Nanobody substitutions against a RelE family toxin

A lysine flanked by a proline and a tyrosine sits in a loop of our target, a bacterial RelE family toxin from a toxin-antitoxin system. The surrounding site combines arginines and more lysines with a helical patch of aromatic side chains. The binder is a nanobody (VHH), which has three variable loops, CDR1 to CDR3, on a supporting framework.

Target sequence: MNMKVVYSEVVESFIQKINSNDSGRLARTKEFFESYGFQIGPKYIKKIRESLWELRTGKIRLFLYIKGNIAFGVHILYKKSQKLPKKDIKLAVKRSETI

Starting nanobody: QVQLQESGGGLVQPGGSLRLSCAASGFTFSKNEMYWVRQAPEKGLEWVSTINSDGSVTYYKDSVKGRFTVSRDNAKNTLYLQMNSLKPEDAAQYYCAKPKHDGDDNPEPPLGNAYRGQGTQVTVSS

This is the structural model for those sequences.
């Protein structure tokens, strides 16, 4: 099942500011998810809570609000520790409420 | 310096089996996840399977699940793909792949920047 990833303006702005190696890896990981969906496994796509998922590539974590085959990128960050900060999860949840 | 050599391809009938091997050198094989990918003529590169560094976790594209088994022997620096119940749709050049890794938590995806060997051809015909 093919997925479609759509970025919010905030996520697009972040991606434009990061180095080309990180943005390139993100784009290729996004394409992997778009082509194979959840088959790719929790190394790359991991559930946070109902409808909210984390796409993982290098140190980048992209929060996806997923309904059906559409994944909305609502928040993005560089991971600083093994655990996602609570503030970033809350922000992703808040932003997903406006979709 | 990273070297990957695939072997074990050949001509089989539909329903037949083949076992592919990938000999690896130039890196610490046992610390790296590995992938199988394939490419049919006039088609793009396609992900087939993933295996983690110690072989305890595997993933497959849906169309090969239950027919293909990826495995590894870290003592021999060798990756394997057992392919059973082969179909004409499985005919392709098969590559093992090592993601390019810069010390990040998550390396390149299988279809991204990766080292690949020359491949080994699998042909399925009646």
């Amino acid at each position: 099942m093919n997925m479609k990833v759509v970025y919010s303006e905030v996520v697009e702005s972040f991606i434009q500011k990061i180095n080309s190696n990180d943005s390139g890896r993100l784009a290729r990981t996004k394409e992997f998810f778009e082509s194979y969906g959840f088959q790719i496994g929790p190394k790359y796509i991991k559930k946070i809570r109902e409808s909210l998922w984390e796409l993982r590539t290098g140190k980048i974590r992209l929060f996806l609000y997923i309904k059906g085959n559409i994944a909305f990128g609502v928040h993005i960050l560089y991971k600083k520790s093994q655990k996602l900060p609570k503030k970033d999860i809350k922000l992703a949840v808040k932003r997903s409420e406006t979709i | 310096q990273v070297q990957l050599q695939e072997s074990g391809g050949g001509l089989v009938q539909p329903g037949g089996s083949l076992r592919l091997s990938c000999a690896a050198s130039g890196f610490t094989f046992s610390k790296n996840e590995m992938y199988w990918v394939r490419q049919a003529p006039e088609k793009g590169l396609e992900w087939v399977s993933t295996i983690n560094s110690d072989g305890s976790v595997t993933y497959y594209k849906d169309s090969v699940k239950g027919r293909f088994t990826v495995s590894r022997d870290n003592a021999k620096n060798t990756l394997y793909l057992q392919m059973n119940s082969l179909k004409p749709e499985d005919a392709a050049q098969y590559y093992c792949a090592k993601p390019k890794h810069d010390g990040d938590d998550n390396p390149e995806p299988p279809l991204g920047n990766a080292y690949r060997g020359q491949g080994t051809q699998v042909t399925v015909s009646s």

Every structure and binding outcome here is a computer prediction rather than a measurement. Residues are numbered sequentially along each chain, without an antibody numbering scheme. All substitutions are in the nanobody, and each candidate is built from and compared with the current lead, initially the starting design.

1. What does E33D do to a CDR1 glutamate that rests against the target's K43 and forms a salt bridge with it? Result: The candidate is a better predicted binder and becomes the current lead. Aspartate keeps both interactions, while the binder's N106 gains hydrogen bonds to the target's R25, R61 and K43 backbone. The shorter acid may let CDR3 settle more closely without giving up the charge pair.

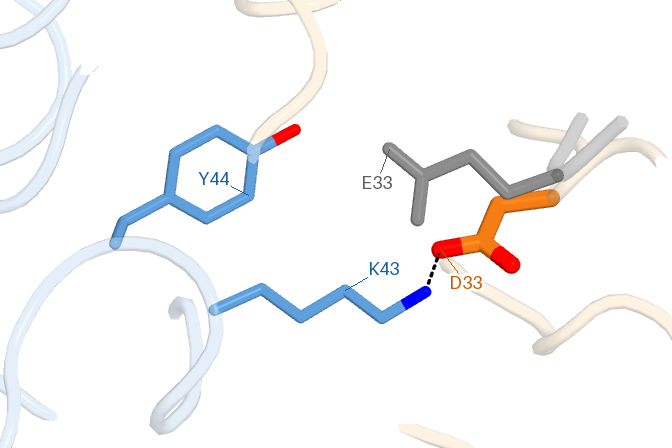
E33D beside target K43 and Y44, with the old side chain in gray, the new one in orange and target residues in blue. In every panel, a dashed line is a polar contact in that particular model; only those that persist from model to model count as bonds in the text.

2. The binder's E108, in CDR3, lies against target R25, forms salt bridges with R25 and R28, and hydrogen bonds through its backbone to Y44. How does E108Y fare? Result: The modelled interaction gets much weaker. Tyrosine still touches R25, keeps the backbone bond and adds a hydrogen bond to target N21, but the salt bridges vanish. A neutral ring seems a poor exchange for an acid beside these arginines.

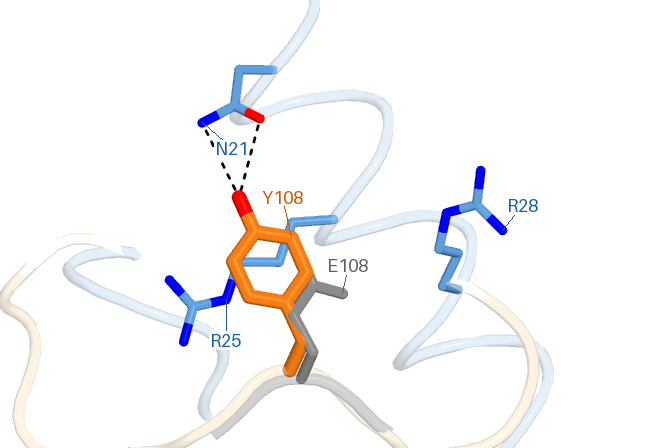
E108Y with target N21, R25 and R28.

3. What if E108D shortens the acid facing the target's R25 and R28? Result: Predicted binding is about the same, and the lead keeps glutamate. Aspartate retains only the salt bridge to R25, which suggests that negative charge matters more here than glutamate's full reach.

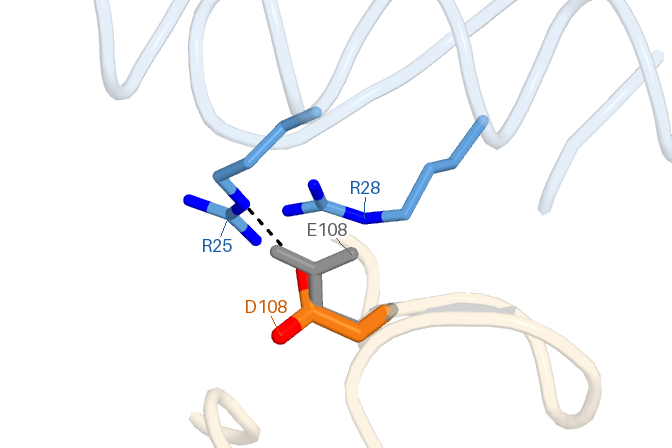
E108D with target R25 and R28.

4. How does E108R, which reverses the charge paired with those target arginines, compare? Result: The calculation strongly disfavors it. No reliable bound arrangement emerges, so there are no new contacts to read. Repulsion between like charges is a plausible cause.

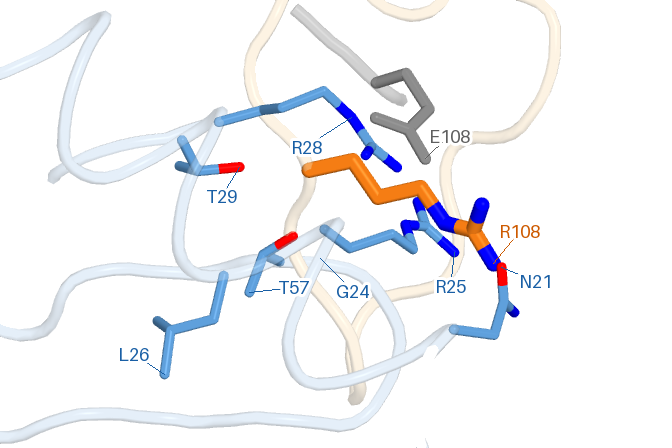
E108R overlaid on the lead's pose, near target residues including R25, R28 and T29.

5. The binder's D33 touches target K43 and pairs with its charge. What follows from D33S? Result: This is a far poorer predicted binder, with no dependable placement on the toxin. Serine is small and polar but cannot form a salt bridge, so the missing charge is the likely problem.

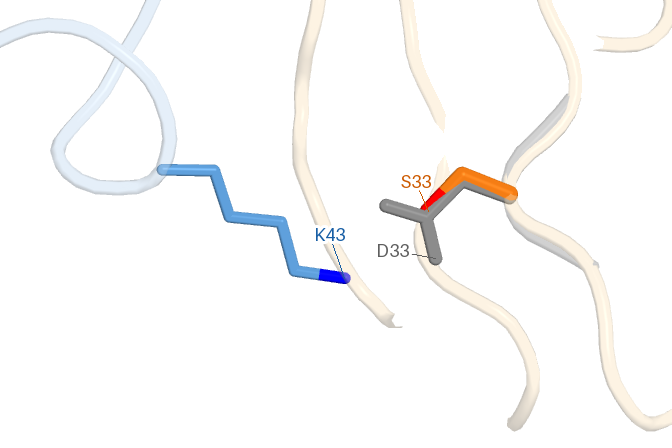
D33S overlaid on the lead's pose, beside target K43.

6. In CDR3, P109 nestles against the target's helical residues R28, T29 and F32. What is the effect of P109E? Result: The modelled interaction weakens sharply, and the binding geometry becomes uncertain. Even with an arginine nearby, an acid probably cannot replace proline's compact nonpolar ring and its restraint on the backbone.

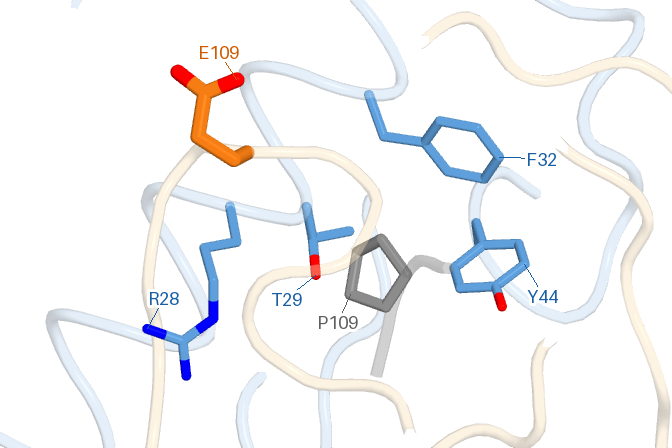
P109E overlaid on the lead's pose, with target R28, T29, F32 and Y44.

7. Does V57S matter, given that this CDR2 valine makes no consistent contact with the target? Result: The calculation favors it, and V57S joins E33D in the current lead. Serine makes no lasting contact either, but the binder's P107 now rests against target Y44. The benefit may be indirect, though the contacts do not show how it arises.

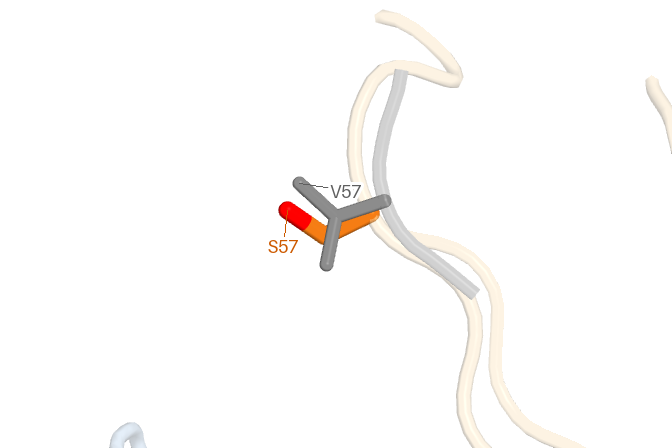
V57S, with no target residue near enough to draw.

8. In this lead, E108 still pairs with the target's R25 and R28 and bonds through its backbone to Y44. What happens with E108K? Result: The candidate is a much poorer predicted binder and cannot be placed with confidence. Lysine behaves as arginine did, supporting the idea that this patch repels positive charge.

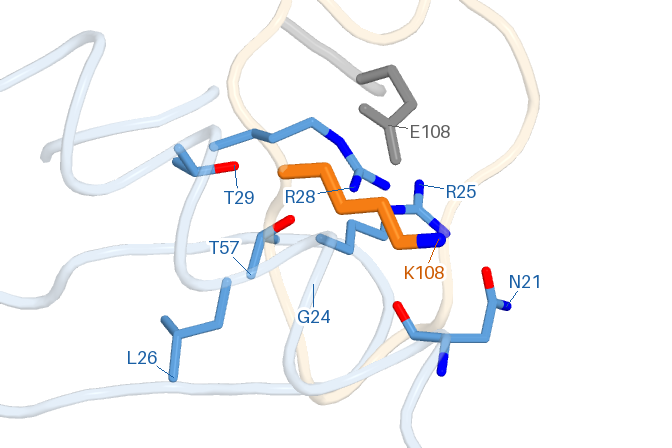
E108K overlaid on the lead's pose, near target residues including R25, R28 and T29.

9. With V57S present, how does E108Y fare in place of the glutamate bridging target R25 and R28? Result: It is disfavored by the calculation, though by less than before. Tyrosine keeps the R25 contact and the backbone bond to target Y44. Elsewhere, the binder's D62 engages target Q39, and its N106 bonds to the backbone of target G58. These additions apparently do not make up for the lost salt bridges.

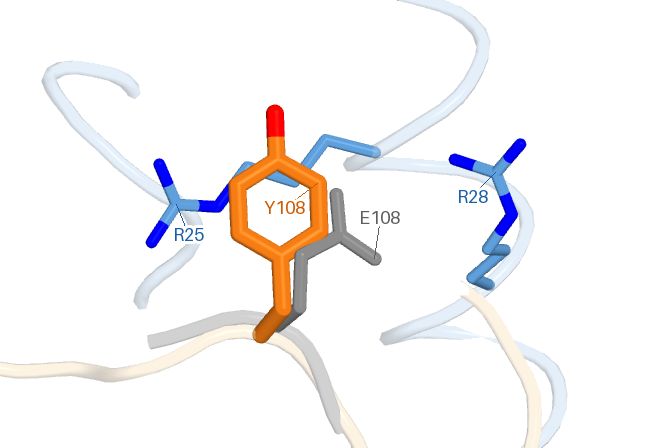
E108Y with target R25 and R28.

10. The binder's Y59, in CDR2, lies over the target's G41 and P42. What does Y59R change? Result: The modelled interaction gets much weaker. Arginine touches G41 but not P42, and the binder's W47 loses contact with target I40. A broad aromatic ring probably covers this glycine and proline better than a flexible, charged chain can.

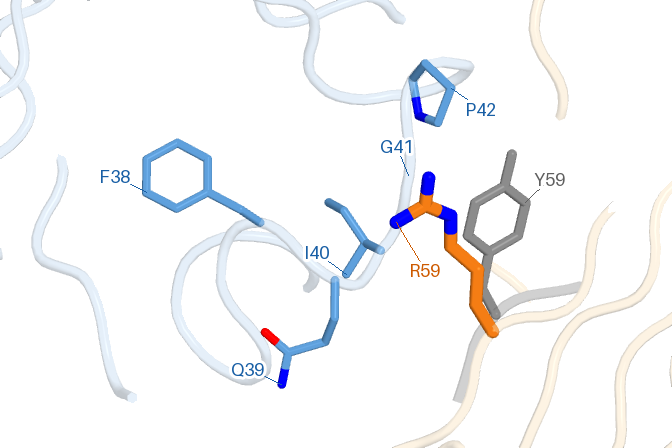
Y59R with the target stretch from F38 to P42.

11. The CDR3 residue P110 sits against target F32. How does P110M, a longer nonpolar side chain, compare? Result: It makes a far poorer predicted binder. Methionine still meets F32, and the binder's D62 and N113 gain contacts with target Q39 and R28, respectively. The contacts do not explain the drop, which may reflect losing proline's hold on the loop shape.

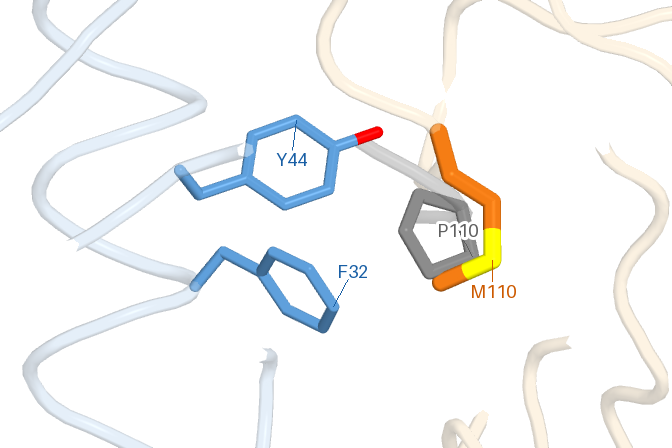
P110M with target F32 and Y44.

12. What if P110F puts an aromatic ring where proline meets target F32? Result: The calculation heavily disfavors it. Phenylalanine finds no stable partner, and the binder's P107 and E108 lose their interactions with target Y44, although its D62 picks up target Q39. The bulky replacement seems to unsettle the neighboring stretch of CDR3.

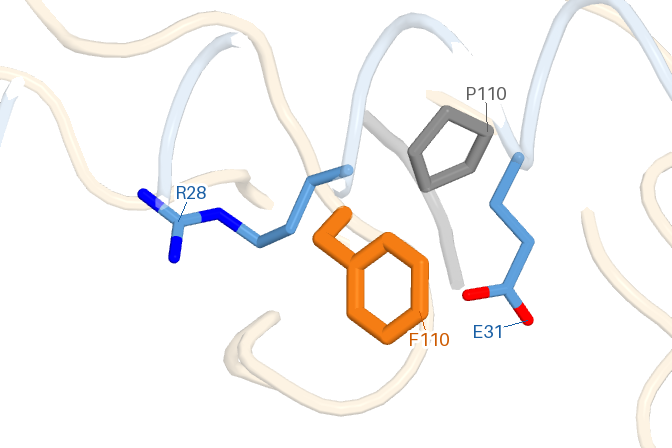
P110F with target R28 and E31, the lead overlaid on the candidate's pose.

13. Earlier in CDR3, P99 has no persistent contact with the toxin. What comes of P99T? Result: The modelled interaction gets stronger, making E33D/V57S/P99T the current lead. Threonine has no regular target partner either. The binder even loses N106's backbone bond to target R25, E108's salt bridge to target R28 and P109's contact with target F32. The contacts leave the gain unexplained, though a freer backbone at the loop's base could contribute.

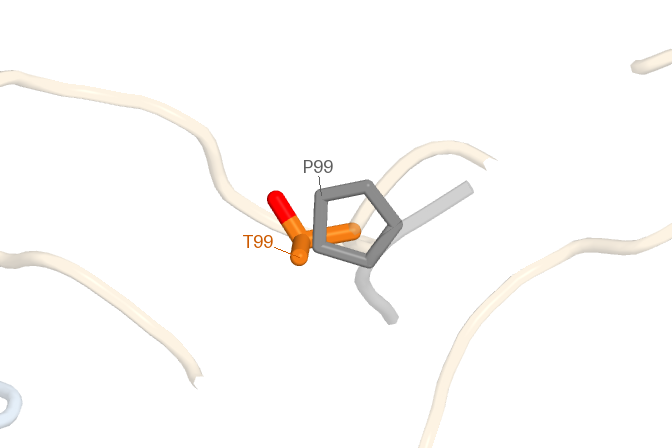
P99T, with no target residue near enough to draw.

14. The binder's Y35, in CDR1, hydrogen bonds to target K43 and Y44. What happens when Y35G removes its side chain? Result: The candidate is a poorer predicted binder. Glycine makes no lasting contact, and hydrogen bonds elsewhere to target M1, R56 and R61 disappear. New packing against target Q39, I40 and K43 does not appear to compensate, suggesting that tyrosine helps position the wider interface.

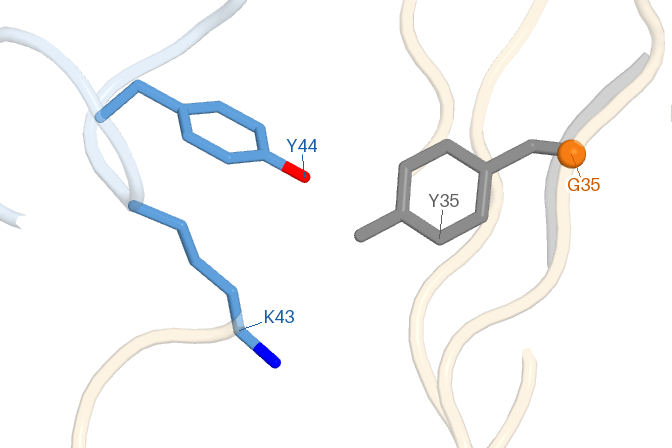
Y35G with target K43 and Y44.

15. In CDR3, N106 now simply rests against target G58. Does N106H make a difference? Result: The calculation has no clear preference, so the lead stays as it is. Histidine makes the same contact, which suggests there is room for a larger polar group.

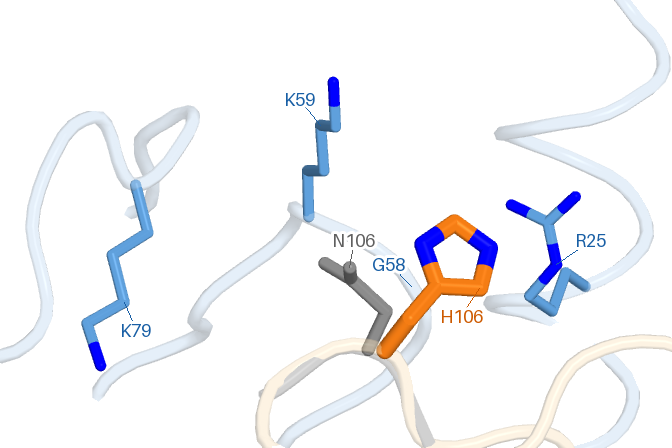
N106H with target R25, G58, K59 and K79.

16. How does Y59H, a smaller ring in place of the tyrosine covering target G41 and P42, perform? Result: The modelled interaction gets weaker. Histidine keeps G41 and bonds to the backbone of target Q39, but loses P42. Elsewhere the binder regains contacts with target K43, R25 and R28, while losing hydrogen bonds to K43, R56 and R61. Both replacements for Y59 give up P42, making that contact a likely part of tyrosine's value.

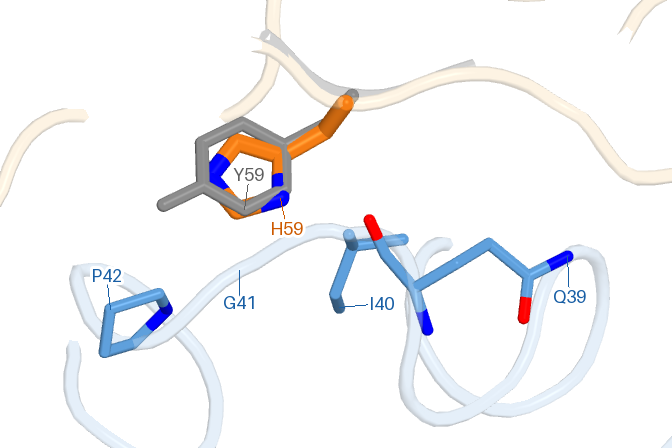
Y59H with target Q39, I40, G41 and P42.

17. The binder's D33 still forms its salt bridge with target K43. What does D33A do? Result: It is strongly disfavored by the calculation, which yields no trustworthy complex. Alanine and serine share this outcome, pointing to the carboxylate as the important feature.

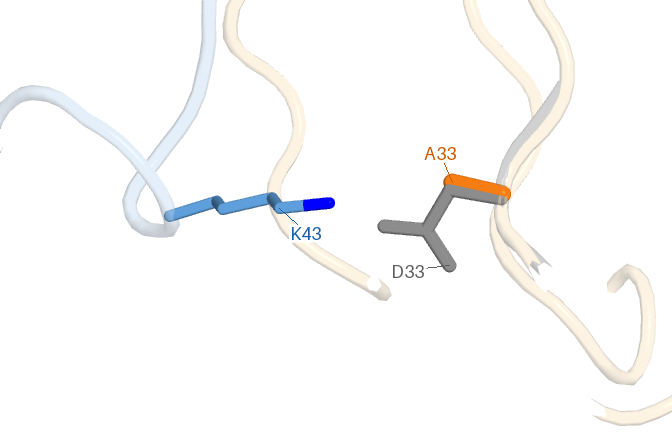
D33A overlaid on the lead's pose, beside target K43.

18. What if N106D turns the asparagine touching target G58 into an acid? Result: The modelled interaction is essentially unchanged, and the substitution is not carried forward. Aspartate keeps that contact and adds salt bridges to target K59 and K79. The cost of drawing charged groups out of water may cancel their attraction.

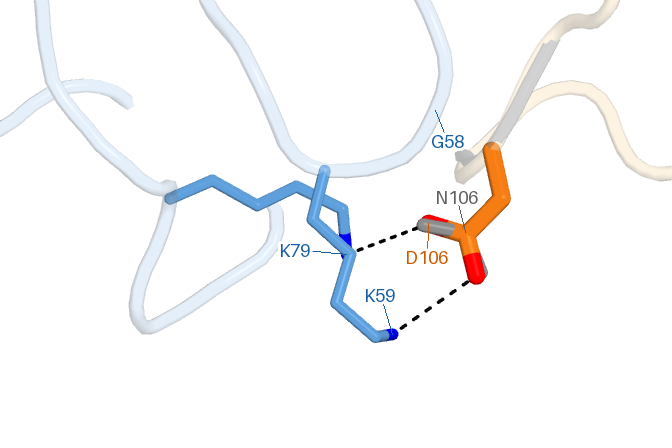
N106D with target G58, K59 and K79.

19. How does P110Y fare in place of the proline resting on target F32? Result: It is a much poorer predicted binder, with no well-defined bound position. As with methionine and phenylalanine, a larger side chain and a less constrained backbone probably suit this part of CDR3 badly.

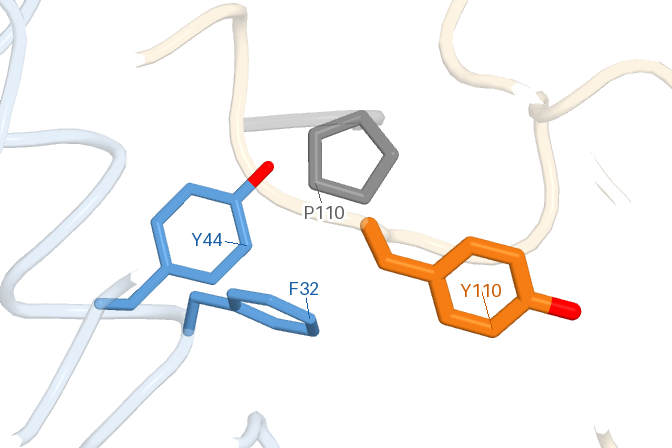
P110Y overlaid on the lead's pose, with target F32 and Y44.

The highest-ranked design in the series is E33D/V57S/P99T. It is a far better predicted binder than the starting nanobody, and its interface is modelled with confidence.

Final sequence: QVQLQESGGGLVQPGGSLRLSCAASGFTFSKNDMYWVRQAPEKGLEWVSTINSDGSSTYYKDSVKGRFTVSRDNAKNTLYLQMNSLKPEDAAQYYCAKTKHDGDDNPEPPLGNAYRGQGTQVTVSS

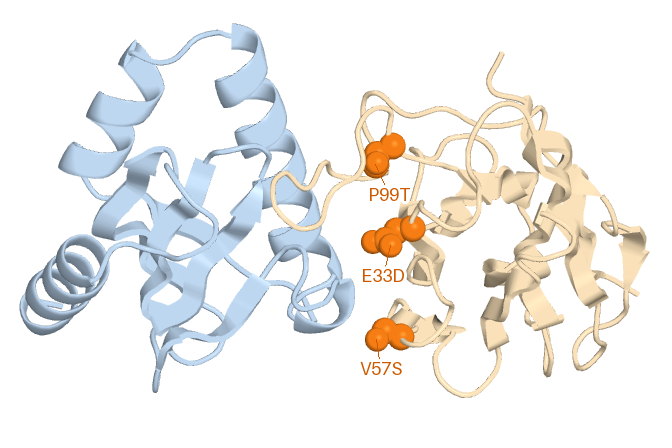
The whole final complex, with the target in pale blue, the binder in pale orange and the E33D/V57S/P99T side chains as orange spheres.

What does this target want from a binder? Around the target's K43 loop, the predictions favor an acid at binder position 33, preferably aspartate, a tyrosine at 35 for hydrogen bonding, and a tyrosine at 59 to cover target G41 and P42. The binder's D102 also pairs with K43, its P107 contacts target K43, Y44 and R56, and its framework W47 lies on the patch around target F32 and Y36, although no candidate tests those binder positions.

Along the target's helix, the predictions favor an acid at binder position 108 and prolines at 109 and 110. The preference at 108 comes from earlier leads, as E108 keeps only its backbone bond to target Y44 in the final model. Serine at binder position 57 and threonine at 99 are favored without steady contacts of their own, while 106 accepts asparagine, histidine or aspartate about equally.

The calculations argue against neutralizing binder positions 33 or 108, putting positive charge at 108, removing the ring at 35, trading tyrosine 59 for arginine or histidine, and replacing proline with glutamate at 109 or a bulky residue at 110.